# Mutating a helical minibinder against a DUF7344 domain-containing protein

The binder covered a surface of the target, a DUF7344 domain-containing protein, made up mainly of one helix. Charged side chains, valines and histidines lay along that helix, with a second helix and a strand-and-loop segment nearby. The binder was a 65-residue miniprotein that faced this surface with three helices.

Target sequence: MPDGSQTFSSTELFALCKNPYRRALLERLDERAEPTTVGEVARAIDSRMASTGQETTGSASIESTLRHVHLPQVAAAELVSWDGDSVRLTDAGRRAANQLRQLVETRPDGYSWEALFDALADPVRQSVLETLVAERTPISQTALATAVDSDARSGADSDPERLLVRLHHVHLPKLEAADLVSYDRDERTVDLATDDEDASWASSVCDVISTDEIAFASP

Starting binder: MSKYSKEEIEYIEAAVKLFKKFKKKNPDSDITLREFFSEEYGDEDAEDIFRKYKEVKKYLKKKSQ

Computed backbone of the complex, before any changes:
């Protein structure tokens, strides 16, 4: 297990998946056992967007964006093998697509994918969520900062005061936008989201994140 | 005057204090407050925080006179 790639890999996957075209690319390739072309992927994405009422720039424009923006990034992460036209998932890409599908299949209706993946694309926010699931009760923002700072997986730099300020301005708002936490600014406490469905979802997300190593180890 | 809660003002002040600590430890750095916010909080959030800072700064300047 080299250099913490498990935790970095999970965070990298969610960062890539913030973009709807990269999500759609991985999902489309996972639907097929065999390689396909960038043009076919672009047409499939265009068709899906049209069927959901989204404005589309057309398959040619989508193809250009895949070729010039998204495929270089996804291939650099070693999730796809791409020879300029033919594209397929690697073994790592298949495992990542599986993890993504687990989250999709367990997500309650109405949750924003963009907000969810933005919230999960940071090891501090993953540590916050794991801490809240383990605590099962509201905790103070100060106690949260201390717990997260002590979690080596979070990458926090052993400065709870600095972390406390970043929690307020960045991390807790992003987790709130994803409906994963409830942040009481007046009381300075943090809890899992108050809806039982939201709290159950947060726990399911945490389980997927916590078993990331097992998902990658599955041949 | 300020439409931000006392708690929000405190967190803006804390962000500025962290910048001042950084500048004391790194006197050769020419990083601006806006750039520090971008580095610390990300570009999108930094713009929002910096906007709030400018509004709170006017409030703090009046209170400190």
């Amino acid at each position: 297990m080299p250099d913490g790639s498990q935790t970095f890999s999970s965070t990298e996957l969610f960062a890539l998946c913030k973009n709807p075209y990269r999500r759609a690319l991985l999902e489309r390739l996972d639907e097929r056992a065999e390689p396909t072309t960038v043009g076919e992927v672009a047409r499939a994405i265009d068709s899906r967007m049209a069927s959901t009422g989204q404005e589309t720039t057309g398959s040619a424009s989508i193809e250009s964006t895949l070729r010039h923006v998204h495929l270089p990034q996804v291939a650099a992460a070693e999730l796809v093998s791409w020879d300029g036209d033919s594209v397929r998932l690697t073994d790592a890409g298949r495992r990542a697509a599986n993890q993504l599908r687990q989250l999709v299949e367990t997500r309650p209706d109405g949750y924003s994918w963009e907000a969810l993946f933005d919230a999960l694309a940071d090891p501090v926010r993953q540590s916050v969520l794991e801490t809240l699931v383990a605590e099962r009760t509201p905790i103070s923002q100060t106690a949260l900062a201390t717990a997260v700072d002590s979690d080596a997986r979070s990458g926090a730099d052993s400065d709870p005061e600095r972390l406390l300020v970043r929690l307020h301005h960045v991390h807790l708002p992003k987790l709130e936008a994803a409906d994963l936490v409830s942040y009481d600014r007046d009381e300075r406490t943090v809890d899992l989201a108050t809806d039982d469905e939201d709290a159950s979802w947060a726990s399911s997300v945490c389980d997927v994140i916590s078993t990331d190593e097992i998902a990658f180890a599955s041949p | 005057m300020s439409k931000y809660s006392k708690e929000e003002i405190e967190y803006i002040e804390a962000a500025v204090k962290l910048f001042k600590k950084f500048k004391k430890k790194n006197p050769d750095s020419d990083i601006t407050l806006r750039e520090f916010f971008s580095e610390e909080y990300g570009d999108e959030d930094a713009e929002d925080i910096f906007r709030k800072y400018k509004e709170v700064k006017k409030y703090l300047k009046k209170k400190s006179q």

All structures and binding effects described here were computed, and none was measured in a laboratory. Each design was made from the best one so far, the incumbent, and compared with it. Residues numbered up to 65 belong to the binder, and those above 100 belong to the target.

## Design 1: E7D and E40D

Both mutations shortened a glutamate while keeping its charge. E7, in the binder's first helix, sat near the similarly charged target residue D186. E40, in the second helix, lay against R162 and R166, with a salt bridge to the former and a backbone hydrogen bond with the latter.

Predicted binding was greatly reduced, and the starting design remained the incumbent. The variant could not be placed reliably on the target, so its contacts were unknown. Aspartate may have kept the repulsion at position 7 while reaching less well at position 40.

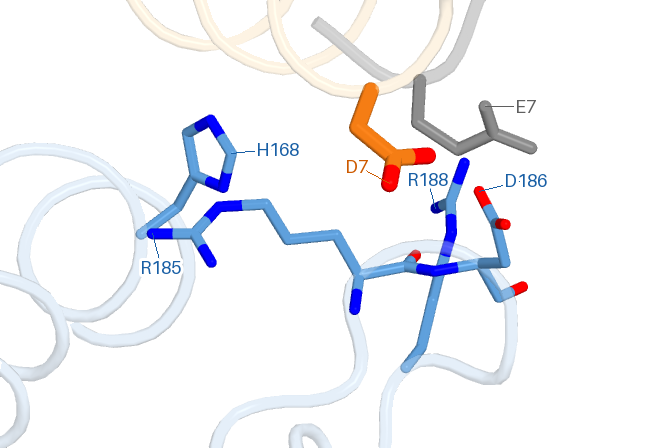
E7D overlaid on the incumbent's pose near target H168, R185, D186 and R188, with the old side chain gray, the new one orange and target residues blue. Only one of the repeated predictions is pictured each time, with dashes for its possible hydrogen bonds; the text counts only contacts that most of the models share.

## Design 2: E40Q and Y41F

E40Q removed the charge that paired with R162. Y41F took the hydroxyl off the neighboring tyrosine, which rested on target V165, R166 and V170.

The pair was predicted to weaken binding severely and was discarded. No dependable binding arrangement emerged. Although both mutations largely preserved shape, they changed the polar chemistry, and either could have been responsible.

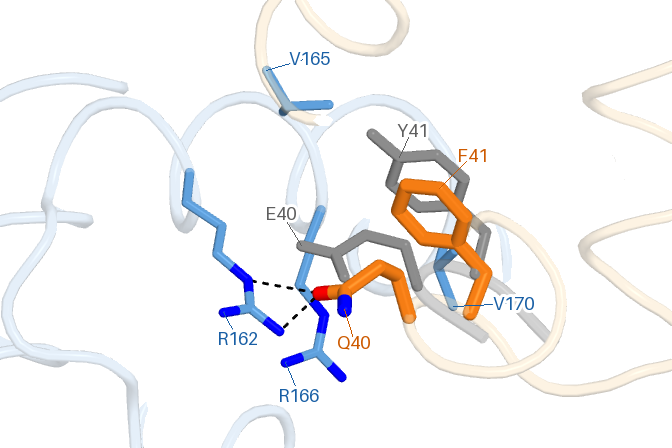
E40Q and Y41F beside target R162, V165, R166 and V170.

## Design 3: E7D and I49K

The aspartate near D186 returned, this time with a lysine replacing I49, a third-helix residue that leaned on target H169.

Predicted affinity fell steeply, leaving the incumbent in place. The binder's position was again uncertain. Replacing a hydrophobic contact with a charge may have been costly, but E7D was common to this design and the first and could explain both.

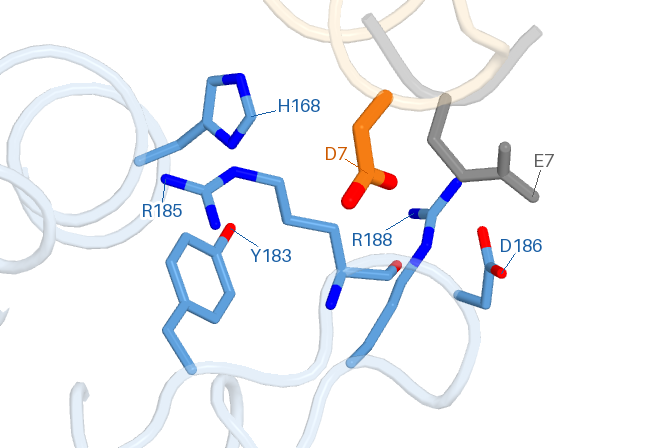
E7D superimposed on the incumbent's pose, with target H168, Y183, R185, D186 and R188.

## Design 4: L18H and I49V

L18, in the first helix, nestled against target R162 and V165 and became a more polar histidine. I49, against H169, was trimmed to valine.

The modelled interface deteriorated, and neither mutation was kept. Both new residues touched the same partners as before, while Y41 gained contact with H169 and D45 formed a salt bridge with K174. The contacts therefore did not explain the loss, though histidine and valine may have provided less hydrophobic burial.

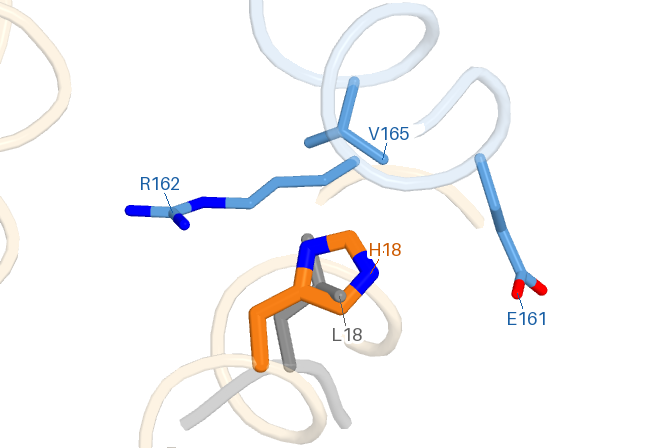
L18H next to target E161, R162 and V165.

## Design 5: E7T and E44D

E7T put a small, neutral hydroxyl-bearing residue in place of the acid near D186. E44D shortened a third-helix residue that had no lasting contact with the target.

This design was predicted to bind much more tightly and became the incumbent. T7 fitted against R185 and R188, hydrogen bonding to the R185 backbone and to R188. Elsewhere, Y11 gained contact with L164 and L18 with E161, while E40 no longer lay against R166. D44 still had no steady partner. Exchanging repulsion for hydrogen bonds at position 7 was the likeliest explanation, although E7T was not tested alone.

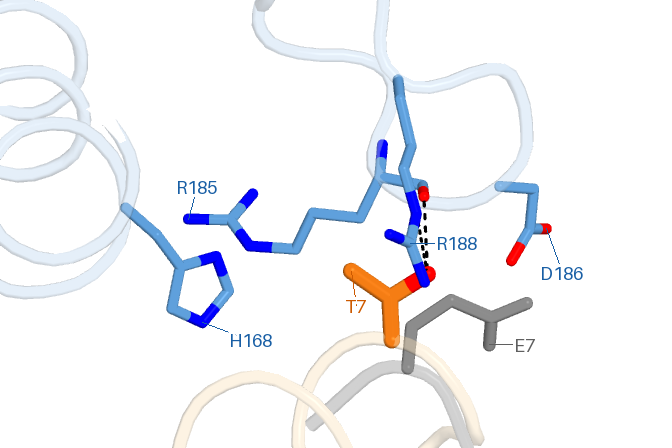
E7T among target H168, R185, D186 and R188.

## Design 6: Y11N and E40R

Y11, in the first helix, was surrounded by target Q141, L164, V165, H168 and H169, with a hydrogen bond to Q141 and a backbone hydrogen bond with H169. It became asparagine, while E40R reversed the charge facing R162 and R166.

Predicted binding was sharply reduced, so design 5 stood. No trustworthy complex was obtained. Asparagine probably could not fill the space left by the ring, and an arginine among target arginines may have added repulsion.

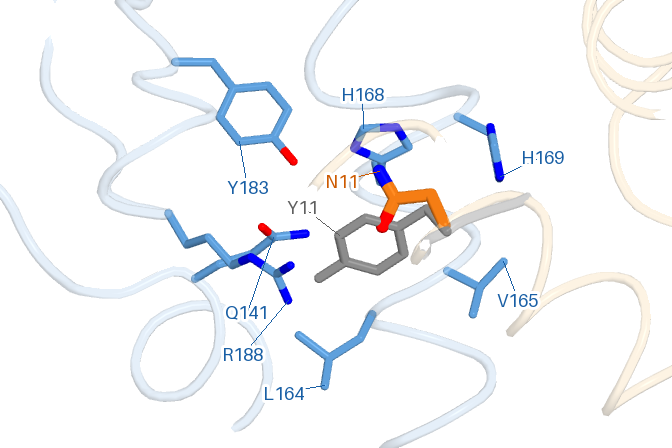
Y11N overlaid on the incumbent's pose, with target Q141, L164, V165, H168 and H169.

## Design 7: Y11E and L18R

Charged residues replaced Y11, between Q141 and the main target helix, and L18, which now touched E161, R162 and V165.

The combination was predicted to weaken binding greatly and was dropped. Its placement on the target was unresolved. Both original residues covered V165, and bringing charges onto that nonpolar surface probably sacrificed hydrophobic contact.

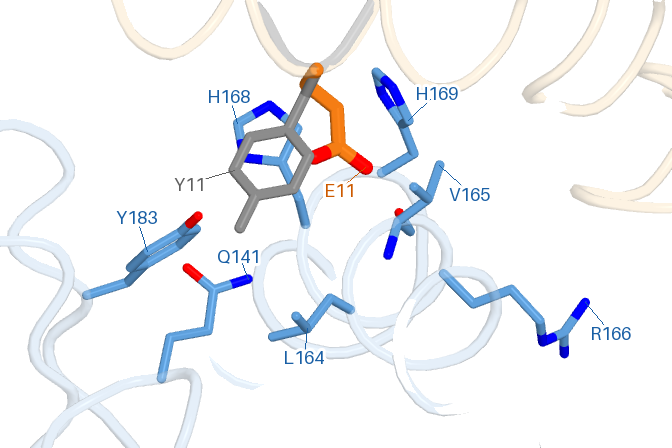
Y11E superimposed on the incumbent's pose near target Q141, L164, V165, H168 and H169.

## Design 8: I12V and E40L

I12, which only grazed H169, was shortened to valine. Leucine replaced E40, the salt-bridge partner of R162.

Predicted binding was essentially unchanged, and the incumbent stayed. V12 remained peripheral, while L40 settled against R162 and R166. E8 and Y41 gained hydrogen bonds to H169, but Y11 lost its contacts with that histidine and K17 lost its salt bridge with E161.

Arginine has a hydrocarbon stem, and leucine's contact with such stems may have compensated for the missing charge. A negative charge at position 40 thus appeared dispensable, which cast some suspicion on Y41F in design 2.

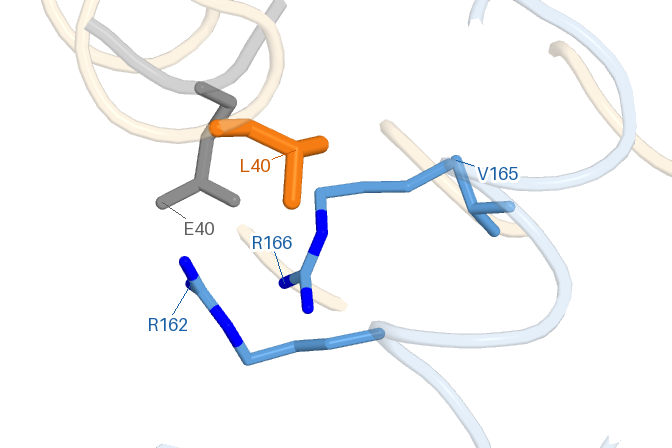
E40L beside target R162, V165 and R166.

## Design 9: E10D and L18G

E10D shortened the first-helix acid that formed a salt bridge with R188. L18G removed the side chain lying on E161, R162 and V165.

There was a large fall in predicted affinity, and the design was set aside. Its binding geometry could not be established. Glycine probably left a gap and may have destabilized the helix, while aspartate may have struggled to reach R188.

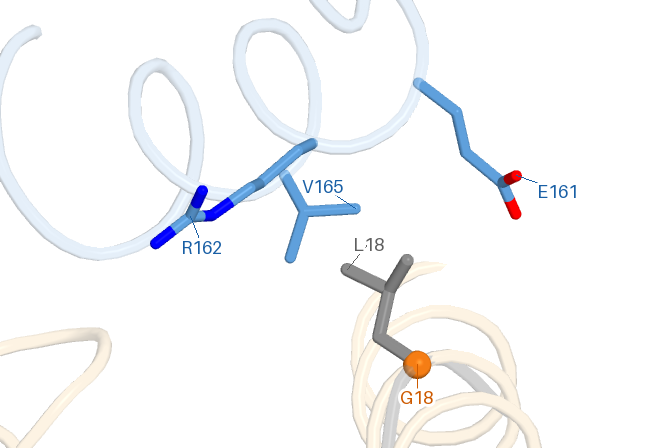
L18G overlaid on the incumbent's pose, with target E161, R162 and V165.

## Design 10: T7N and E40R

Asparagine replaced T7, the hydrogen-bond partner of R185 and R188. Arginine again replaced E40 opposite R162 and R166.

The variant was predicted to bind far more weakly than design 5, which was retained. With no reliable placement, there were no new contacts to inspect. Both designs containing E40R had lost heavily, consistent with charge repulsion, so this one revealed little about asparagine at position 7.

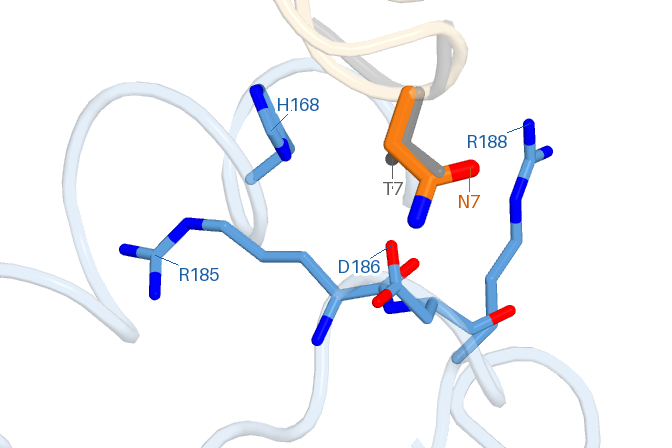
T7N superimposed on the incumbent's pose near target H168, R185, D186 and R188.

## Design 11: K17R and D48K

K17, in the first helix, formed a salt bridge with E161 and became arginine. D48K reversed a third-helix charge that had no persistent target contact.

The modelled interface improved, and both mutations were carried into the new incumbent. R17 kept the bridge to E161, and K21, already paired with E161, added one to D159. K48 made no steady contact. Arginine's broad charged group may have suited this acidic edge, or K48 may have acted indirectly, but their effects were not separated.

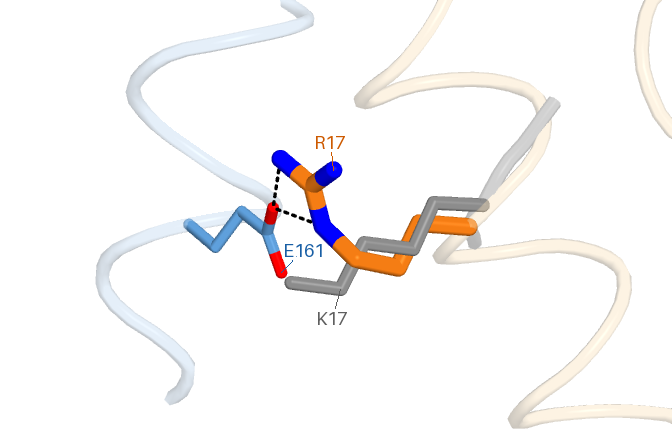
K17R beside target E161.

## Design 12: I12V and K21R

I12V again trimmed the residue at the fringe of H169. K21R changed the lysine that bridged to D159 and E161.

Predicted affinity held about level, so design 11 remained the incumbent. R21 kept both salt bridges, and V12 still only brushed H169. Each replacement apparently did the same job as its predecessor.

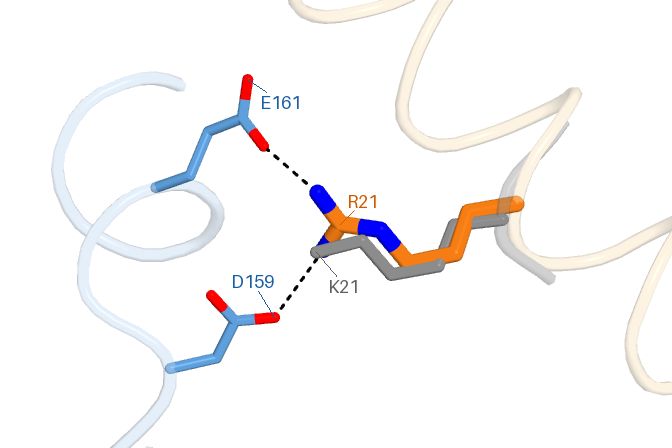
K21R with target D159 and E161.

## Design 13: L18V and K21Y

L18V shortened the side chain against E161, R162 and V165. K21Y placed an uncharged aromatic residue opposite D159 and E161.

These mutations were predicted to weaken binding and were not adopted. V18 retained leucine's partners, and E40 came to lie against R162. Y21 gave up the salt bridges, instead touching D159 and hydrogen bonding to the D157 backbone. Valine, being smaller and less suited to helices, may have fitted less well, though the tyrosine could also have contributed.

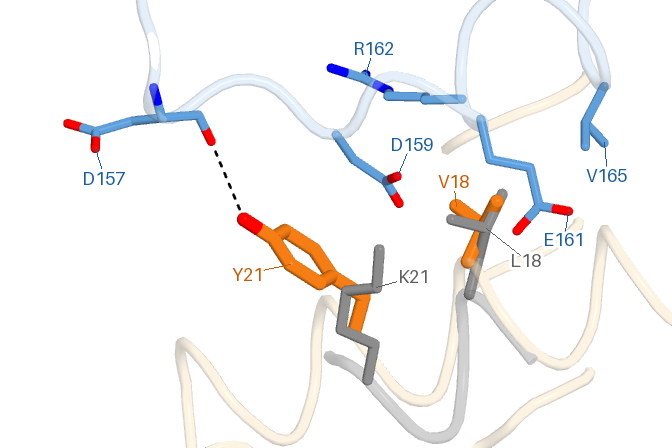
L18V and K21Y with target D157, D159, E161, R162 and V165.

## Design 14: K6Q and K21E

K6Q neutralized a first-helix lysine that skimmed R188. K21E reversed the charge paired with D159 and E161.

Predicted binding was about the same, and the incumbent was kept. Q6 stayed marginal, while E21 lost the salt bridges and sat near the negative E161. Unless Q6 offset a loss, those bridges contributed little, perhaps because water competed for them. That made L18V the likelier cause in design 13.

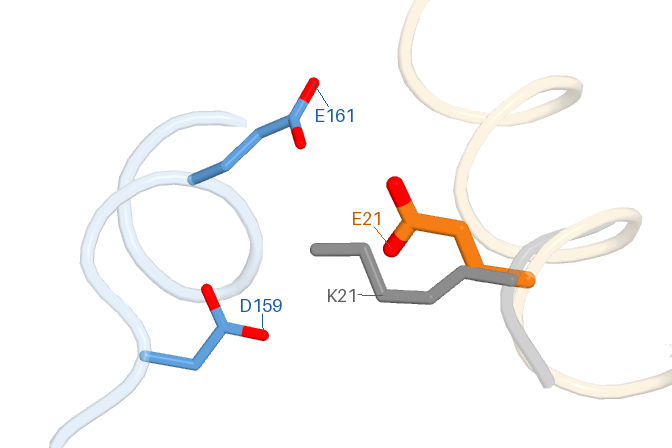
K21E near target D159 and E161.

## Design 15: K6E and A15M

K6E put an acid at the fringe of R188. A15M enlarged a first-helix alanine that made only glancing contact with V165 and H169.

The modelled interface deteriorated greatly, and neither mutation was retained. E6 remained peripheral, M15 pressed against V165 and H169, and D45 gained a salt bridge with K174. These added contacts did not account for the loss. Methionine may have crowded the center of the interface, although K6E could not be ruled out.

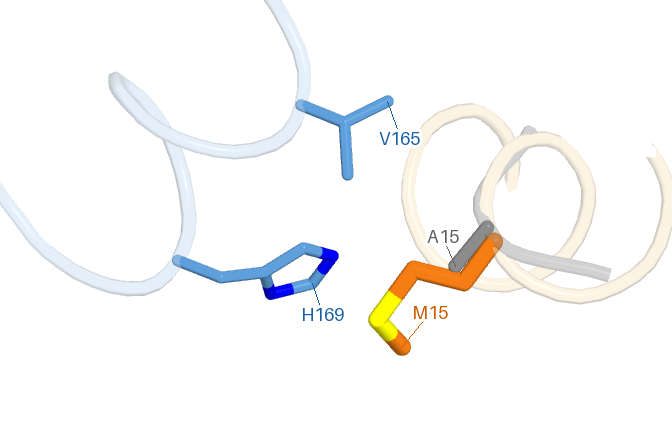
A15M against target V165 and H169.

## The final design

Design 11 was the best overall, carrying E7T, K17R, E44D and D48K. It was predicted to bind much more tightly than the starting design, and its interface was modelled with confidence.

Final binder: MSKYSKTEIEYIEAAVRLFKKFKKKNPDSDITLREFFSEEYGDDDAEKIFRKYKEVKKYLKKKSQ

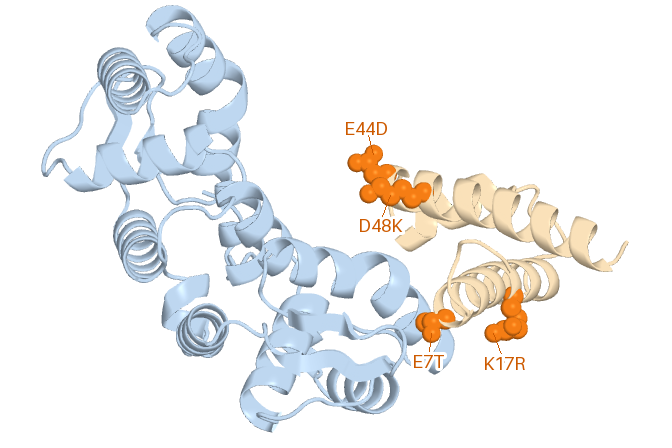
The final complex, with the target pale blue, the binder pale orange and the side chains that differ from the start as orange spheres.

## What this target wants from a binder

Because mutations came in pairs, the preferences of individual positions were inferences. The predictions favored an aromatic and hydrophobic center: Y11 between Q141 and the main target helix, a full-sized leucine at 18 over V165, Y41 against V165, R166 and V170, and I49 on H169. Designs that shrank these residues or made them more polar all had lower predicted affinity, as did the one that enlarged A15.

Around that center, the predictions favored a small, neutral hydrogen-bonding threonine at 7 beside R185 and R188, and arginine at 17 facing E161. The final design also kept E8 against H168, E10 paired with R188 and D45 on V170. Position 40 accepted glutamate or leucine against R162 and R166, while positions 12 and 21 tolerated some variation.

The predictions argued against an acid near D186, a positive charge facing R162 and R166, and charges or extra bulk over V165. Additional contacts did not by themselves mean tighter predicted binding.